User: The target is bacterial ribosomal RNA large subunit methyltransferase E.

Target sequence: MAWQQGGKFLARADYTKPDFYARKAKERGFAARSVFKLEELDRKEKLLRRGARVLDLGAAPGSWMQYAAGQVGDKGLVVGVDLKELSRPLQPNERFLQADVFELSGEELLSRFGVFDLVQSDLAPATMGDKATDHFRSIALAERALALARRLLRPGGHFLVKAFQGADFDAFARSVRGSFRTVKLKKPKGSRATSPEMYILGREFQRIEEEDDA

Starting binder: SERREQFKELIALLHKIYRLIREAANSDDPEELYREIEAALAEFDRRRRTFSDDELAALSGGNENVAENLDESFKDLRRMLRRLERRIERQQ

The predicted pose of the binder on its target:
């Protein structure tokens, strides 16, 4: 995991171009440009503090895990989940489960790892060229991530999830708002201009009791 | 073409199933929706089987991943349906 040799970091050069972020990720030893989406969000929102426990859904090839592991340090923990395997060895503060998120048991994860401070999900479908289908598949994955977050977050924890814009996006965002004190919609600068992806950040998880009735 | 229309109908059925599952997840009484989803998934499976993978790629503009993605959607939707079923059983 070596730094790229001989280069100066670019200050504000063409970082808005698609290839800029891919090149920058490679220079810093990350597998994928998507890491800069998480880095931007973390810097602005302070998601990854030292000692934090993180669940990372859709973790392969592992760049979000790698970034998070560096931020939380050796007293923290990052648990990654993906259908695909990682192409690198784990750090001591990382764990990886090769699994389908629809097959996971939140109870088993809770029993094995305890609660988490952050659940982050970069889950997305492989696109089919049909925007409505891709949207619905994205929402299904995002709903599953939310269900896991509700079982696994400590009170006051945070939830970050990718979802594609479309017919059910607003309804899903409202569902997130039902479990968190604040909800923000984010489009990181590292996102491709043609992508319908958005990120939803739910801050400060609140257990939802029975609805207040009059 | 007729095959192109049948493909569009397959995709529309898939969209219907996703919408029904989300509606059921937000329903206090999802049992009728569960049965509707189960029937729709069975119909999707029957219609999917009438297409070869090569035909699906051709109908989607050469996208070689469409067949795999449809099959993955089917698997995911069946898992979501099983989760819904367990919820219904717990509500009894």

Advisor: Every structure here, and every gain, loss or lack of change in binding, is computed rather than measured.

User: In binder helix 4, Leu70 rests against target Met128, and Glu72 grazes target Arg137. Is binding worse or better with isoleucine in place of Leu70 and leucine in place of Glu72?

Advisor: Worse, by prediction. Both positions keep their contacts, but binder Asn69 loses its hydrogen bond to the target's Ala126 backbone and its packing against Arg137. The helix may sit differently, though neither mutation can be blamed alone.

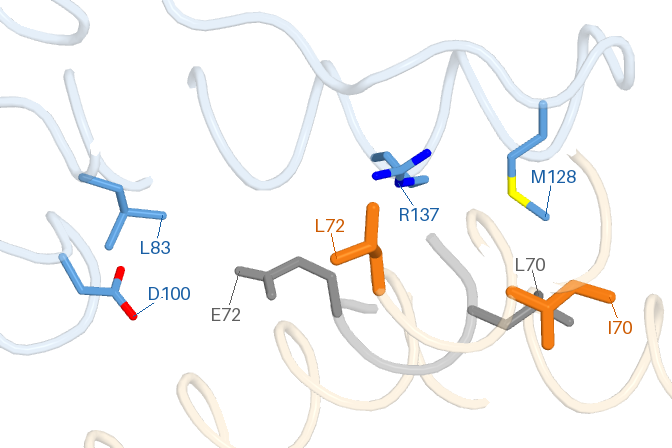
Isoleucine at 70 and leucine at 72 near target Met128 and Arg137, with old side chains gray, new ones orange and target residues blue. Throughout, dashed lines are the polar contacts of just the one model drawn; the discussion ignores those that don't recur across predictions.

User: Binder Ser73, in helix 4, hydrogen-bonds to target Arg137. What happens to binding with asparagine in its place?

Advisor: It likely drops sharply. No reliable bound arrangement emerges, so there are no new contacts to read. Perhaps the larger amide does not fit where a small hydroxyl does.

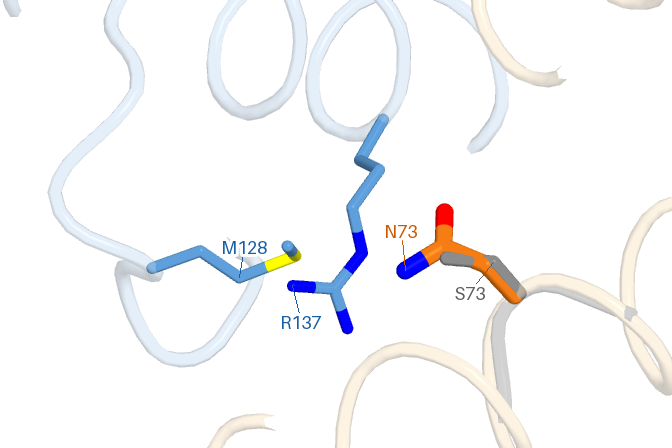
Asparagine at 73, overlaid on the earlier pose, with target Met128 and Arg137.

User: Arg22, in binder helix 1, forms a salt bridge with target Glu143 and touches Asp168. Does tyrosine in its place make the association less stable?

Advisor: Yes, it is predicted to be far less stable, and this candidate cannot be placed on the target with confidence. A neutral ring probably cannot replace a positive charge beside these acidic residues.

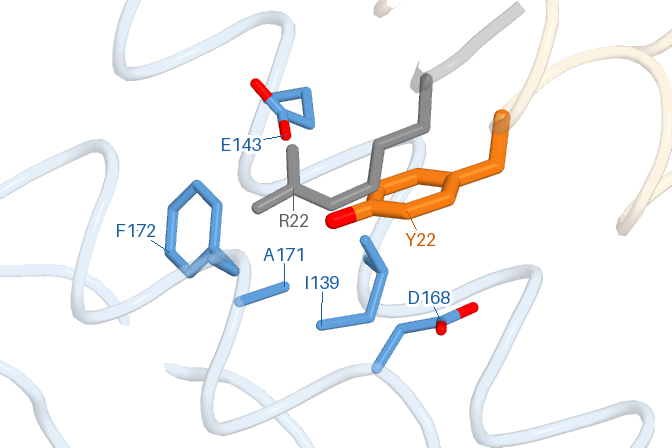
Tyrosine at 22 with target Glu143, Asp168 and Phe172.

User: Arg79, in binder helix 4, forms salt bridges with target Asp100 and Glu103 and leans on Phe102. Tell me whether lysine in its place gains or loses affinity.

Advisor: It gains a great deal of predicted affinity, and this candidate becomes the incumbent. Lysine keeps those contacts and also packs against Asp100. Elsewhere, binder Arg83 and Arg87 reach target Asp213, while binder His15 loses its hydrogen bond to target Asp130. Lysine's compact charged tip may fit the acidic pair better, though such similar contacts hardly explain so large a gain.

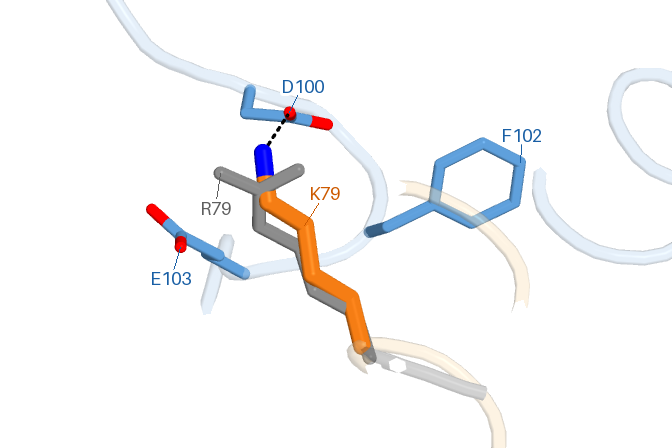
Lysine at 79 with target Asp100, Phe102 and Glu103.

User: The incumbent's Arg22 still pairs with target Glu143. Is binding worse or better with methionine in its place?

Advisor: Much worse, as modelled. Methionine lies against target Ala140 and Glu143, but nonpolar contact seems a poor exchange for the salt bridge.

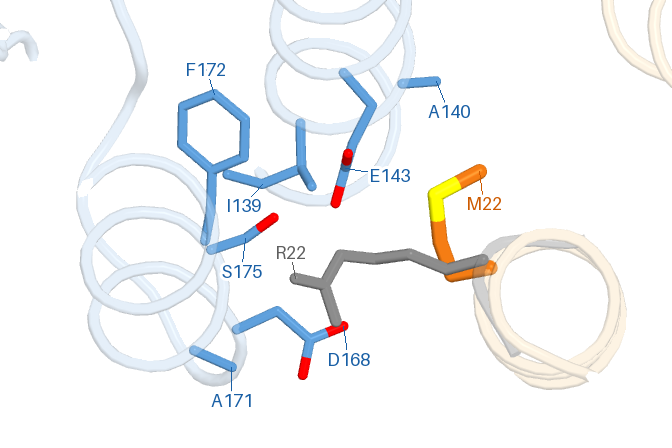
Methionine at 22 with target Ala140, Glu143 and Asp168.

User: What happens to binding with tryptophan in place of binder Arg22, the partner of target Glu143?

Advisor: It likely falls steeply. The ring spreads over target Glu143, Ala171 and Phe172, while the salt bridge disappears, as does binder Asn69's hydrogen bond to target Ala126. Broader packing apparently cannot make up for the charge.

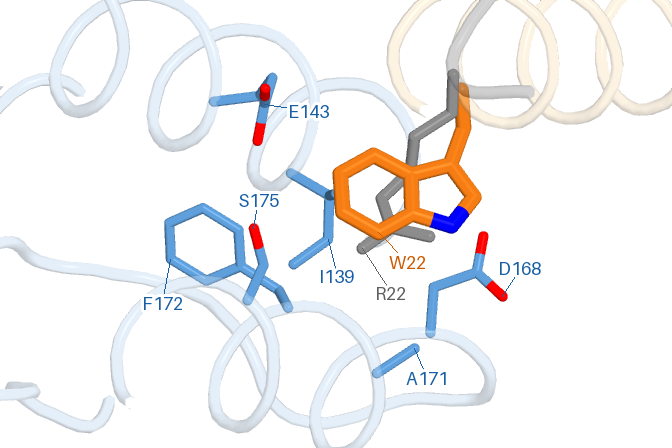
Tryptophan at 22 with target Glu143, Ala171 and Phe172.

User: Does serine in place of that same salt-bridging Arg22 make the association less stable?

Advisor: Yes, its computed stability is far lower. Serine hydrogen-bonds to target Glu143, so polar contact alone seems insufficient. Every replacement so far is neutral, which points to a need for positive charge.

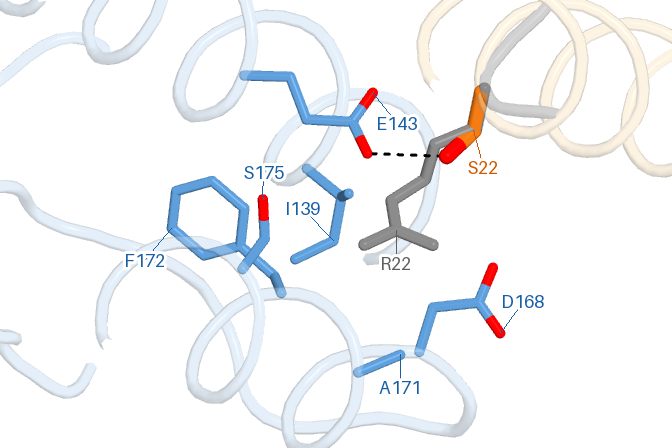
Serine at 22 with target Glu143 and Asp168.

User: Binder Ser73 hydrogen-bonds to target Arg137. Tell me whether glutamate in its place gains or loses affinity.

Advisor: It is predicted to lose heavily, and no dependable complex emerges. Glutamate could in principle pair with arginine, but like asparagine it is larger than serine, so space may be the constraint.

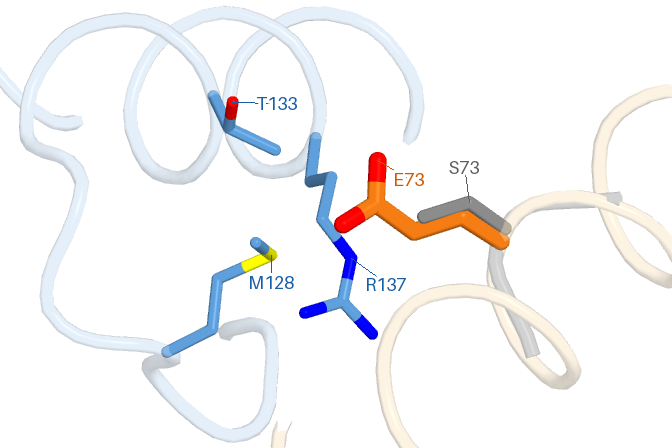
Glutamate at 73, overlaid on the earlier pose, with target Met128, Thr133 and Arg137.

User: Binder Lys79 bridges target Asp100 and Glu103 and touches Phe102. Is binding worse or better with asparagine in its place?

Advisor: Far worse, in the prediction. Asparagine keeps only the Phe102 contact, and a new salt bridge from binder Arg22 to target Asp168 does not compensate. Position 79 probably needs the reach and charge that lysine and arginine share.

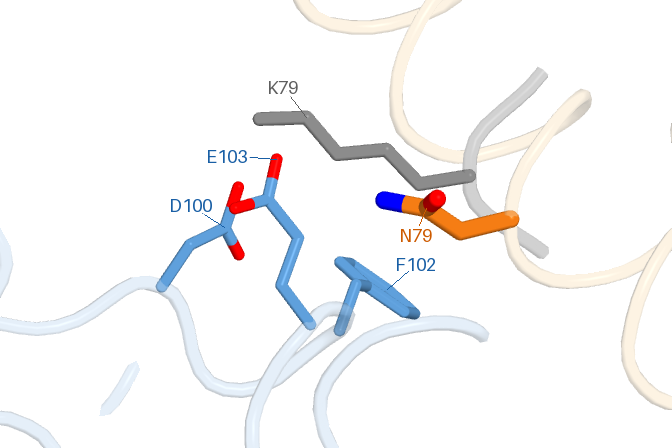
Asparagine at 79 with target Asp100, Phe102 and Glu103.

User: Asp76, in binder helix 4, touches target Phe102 and sits near the similarly charged Asp100. What happens to binding with isoleucine in place of Asp76?

Advisor: It likely goes down. Isoleucine keeps the Phe102 contact and removes the apparent repulsion, while binder Arg87 slips away from target Asp213. The local contacts do not explain the loss.

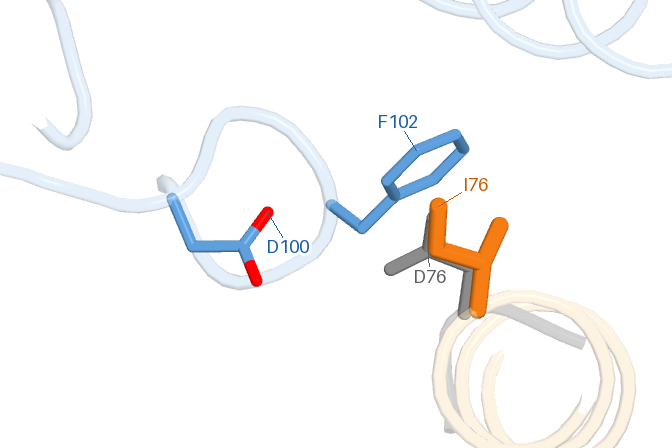
Isoleucine at 76 with target Asp100 and Phe102.

User: In binder helix 4, Asn69 hydrogen-bonds to the target backbone at Ala126 and Thr127 and nestles against Ala126, Met128 and Arg137. Binder Arg83 lies against target Arg144 and bonds to the Asp213 backbone. Do aspartate in place of Asn69 and lysine in place of Arg83 make the association less stable?

Advisor: Yes, it is expected to be much less stable. Asp69 retains only the packing with target Met128 and Arg137, and Lys83 loses the backbone bond while staying near Arg144's positive charge. Partly burying a carboxylate at 69 may be costly, but the two mutations' effects cannot be separated.

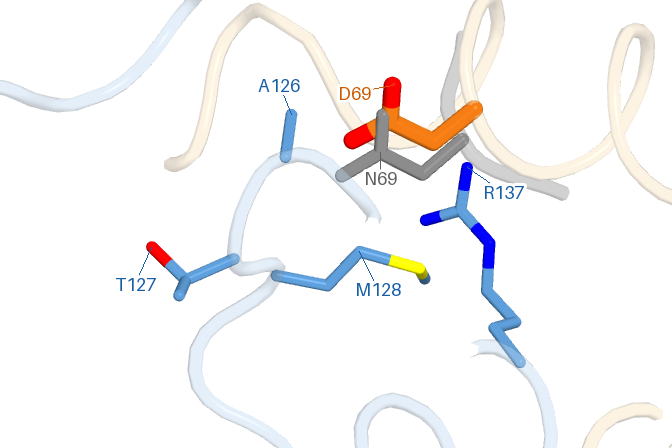
Aspartate at 69 with target Ala126, Thr127, Met128 and Arg137.

User: His15, in binder helix 1, hydrogen-bonds to target Thr133 and contacts Ala132 and Phe136. Asn65, in a binder loop, has no lasting target contact. Tell me whether valine in place of His15, with histidine in place of Asn65, gains or loses affinity.

Advisor: It loses predicted affinity. Val15 touches only target Phe136, and His65 finds no steady partner. Losing histidine's hydrogen bonds at 15 is a plausible cause, though this candidate does not isolate it.

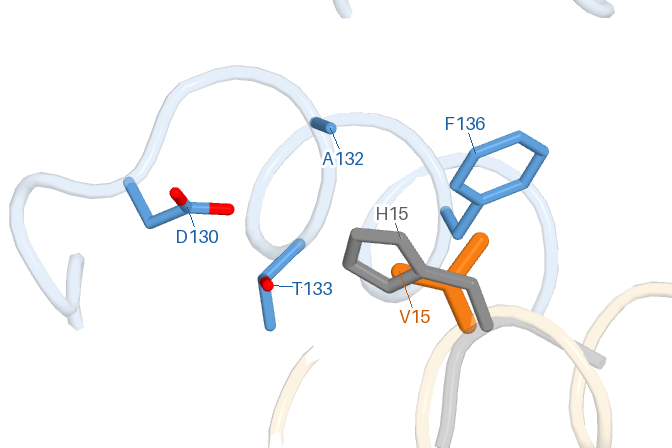
Valine at 15 with target Asp130, Ala132, Thr133 and Phe136.

User: The binder's loop residue Asn63 hydrogen-bonds to the target backbone at Met128, as binder Asn69 does at Ala126 and Thr127. Is binding worse or better with glutamine in place of Asn63 and valine in place of Asn69?

Advisor: Better, by prediction, so both join Lys79 in the incumbent. Gln63 only brushes target Met128, while Val69 packs against Ala126, Met128 and Arg137. Their backbone bonds vanish, but binder Asn65 gains one to target Thr127. Binder Arg83 and Arg87 release target Asp213. A compact nonpolar residue may suit position 69, although the credit belongs to the pair.

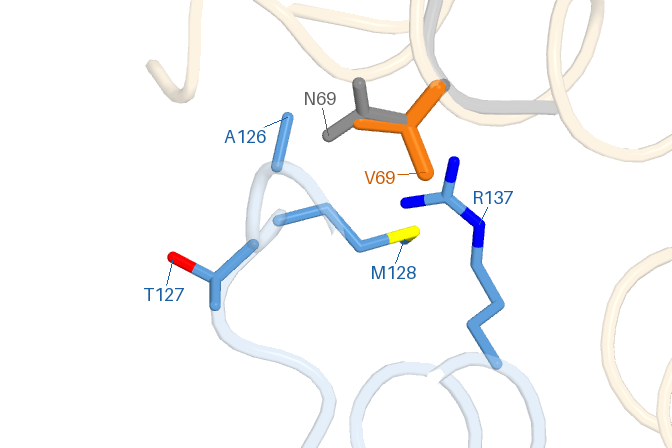
Valine at 69 with target Ala126, Thr127, Met128 and Arg137.

User: Arg87, in binder helix 4, now has no consistent target contact. What happens to binding with tryptophan in its place?

Advisor: It likely stays put, and the incumbent stands. Tryptophan finds no stable partner either, probably because the position lies at the edge of the interface.

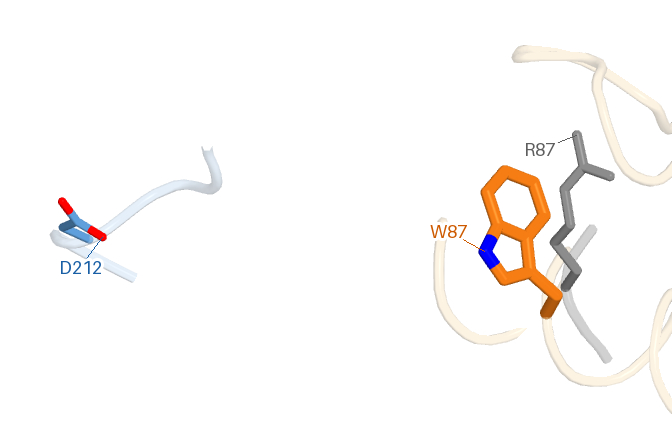
Tryptophan at 87 with target Asp212.

User: Binder Gln63 grazes target Met128, and binder Arg87 is largely free of the target. Do leucine in place of Gln63 and tyrosine in place of Arg87 make the association less stable?

Advisor: Yes, modelled stability falls greatly, leaving no trustworthy bound structure. Since position 87 tolerates tryptophan, suspicion falls on putting leucine at a previously polar loop position, but that remains an inference.

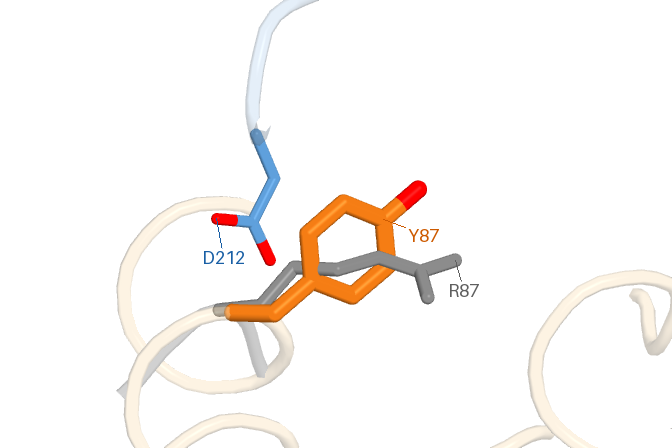
Tyrosine at 87, overlaid on the earlier pose, with target Asp212.

User: Tell me whether alanine in place of the binder's unengaged Arg87 gains or loses affinity.

Advisor: Neither; predicted affinity is about unchanged, and arginine stays. Alanine just skims target Asp213, and binder Arg22 loses contact with target Asp168. Side-chain size seems to matter little at 87.

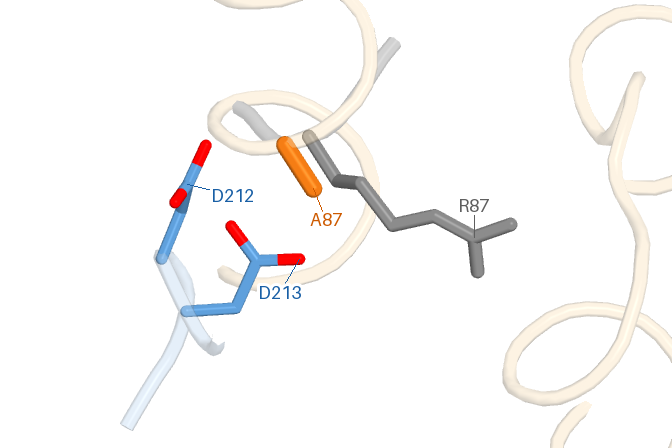
Alanine at 87 with target Asp212 and Asp213.

User: Asp28 sits in a binder loop without any persistent target contact. Is binding worse or better with proline in its place?

Advisor: Neither; computed binding is about the same, so the mutation is not kept. Proline also stays clear of the target, and binder Arg22 again loses touch with target Asp168. This loop can presumably accommodate a stiffer residue.

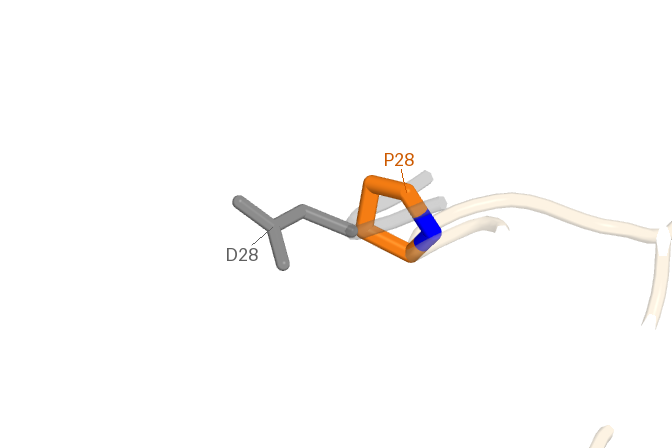
Proline at 28, with no target residue close enough to draw.

User: Which design comes out best overall?

Advisor: The incumbent with glutamine in place of Asn63, valine in place of Asn69 and lysine in place of Arg79, which is predicted to bind far better than the starting binder.

Its sequence: SERREQFKELIALLHKIYRLIREAANSDDPEELYREIEAALAEFDRRRRTFSDDELAALSGGQENVAEVLDESFKDLRKMLRRLERRIERQQ

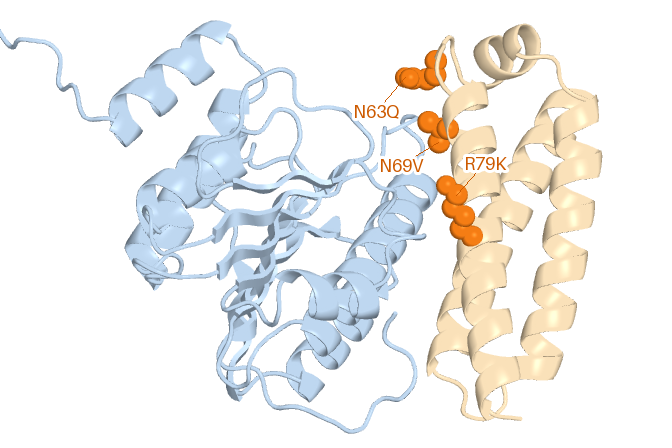
The whole final complex, with the target pale blue, the binder pale orange and the side chains that differ from the start as orange spheres.

User: What does this target want from a binder?

Advisor: The predictions favor long, positive side chains facing its acidic patches: arginine at binder position 22 for target Glu143, and lysine, ahead of arginine, at 79 for target Asp100 and Glu103. They also favor a small serine at 73 for target Arg137. Paired mutations suggest histidine at 15 for target Thr133, and valine at 69, alongside glutamine at 63, for the target loop around Met128.

Binder Tyr18, Val66 and Met80 supply packing against target Phe136, Met128 and Phe102 respectively, though no candidate tests them. Binder positions 28 and 87 appear to contribute little.

The predictions argue against neutral residues at 22 or 79, larger ones at 73, and isoleucine in place of Asp76, even though that aspartate sits near a like charge. Aspartate at 69 and leucine at 63 are also suspect, although each appears only alongside another mutation.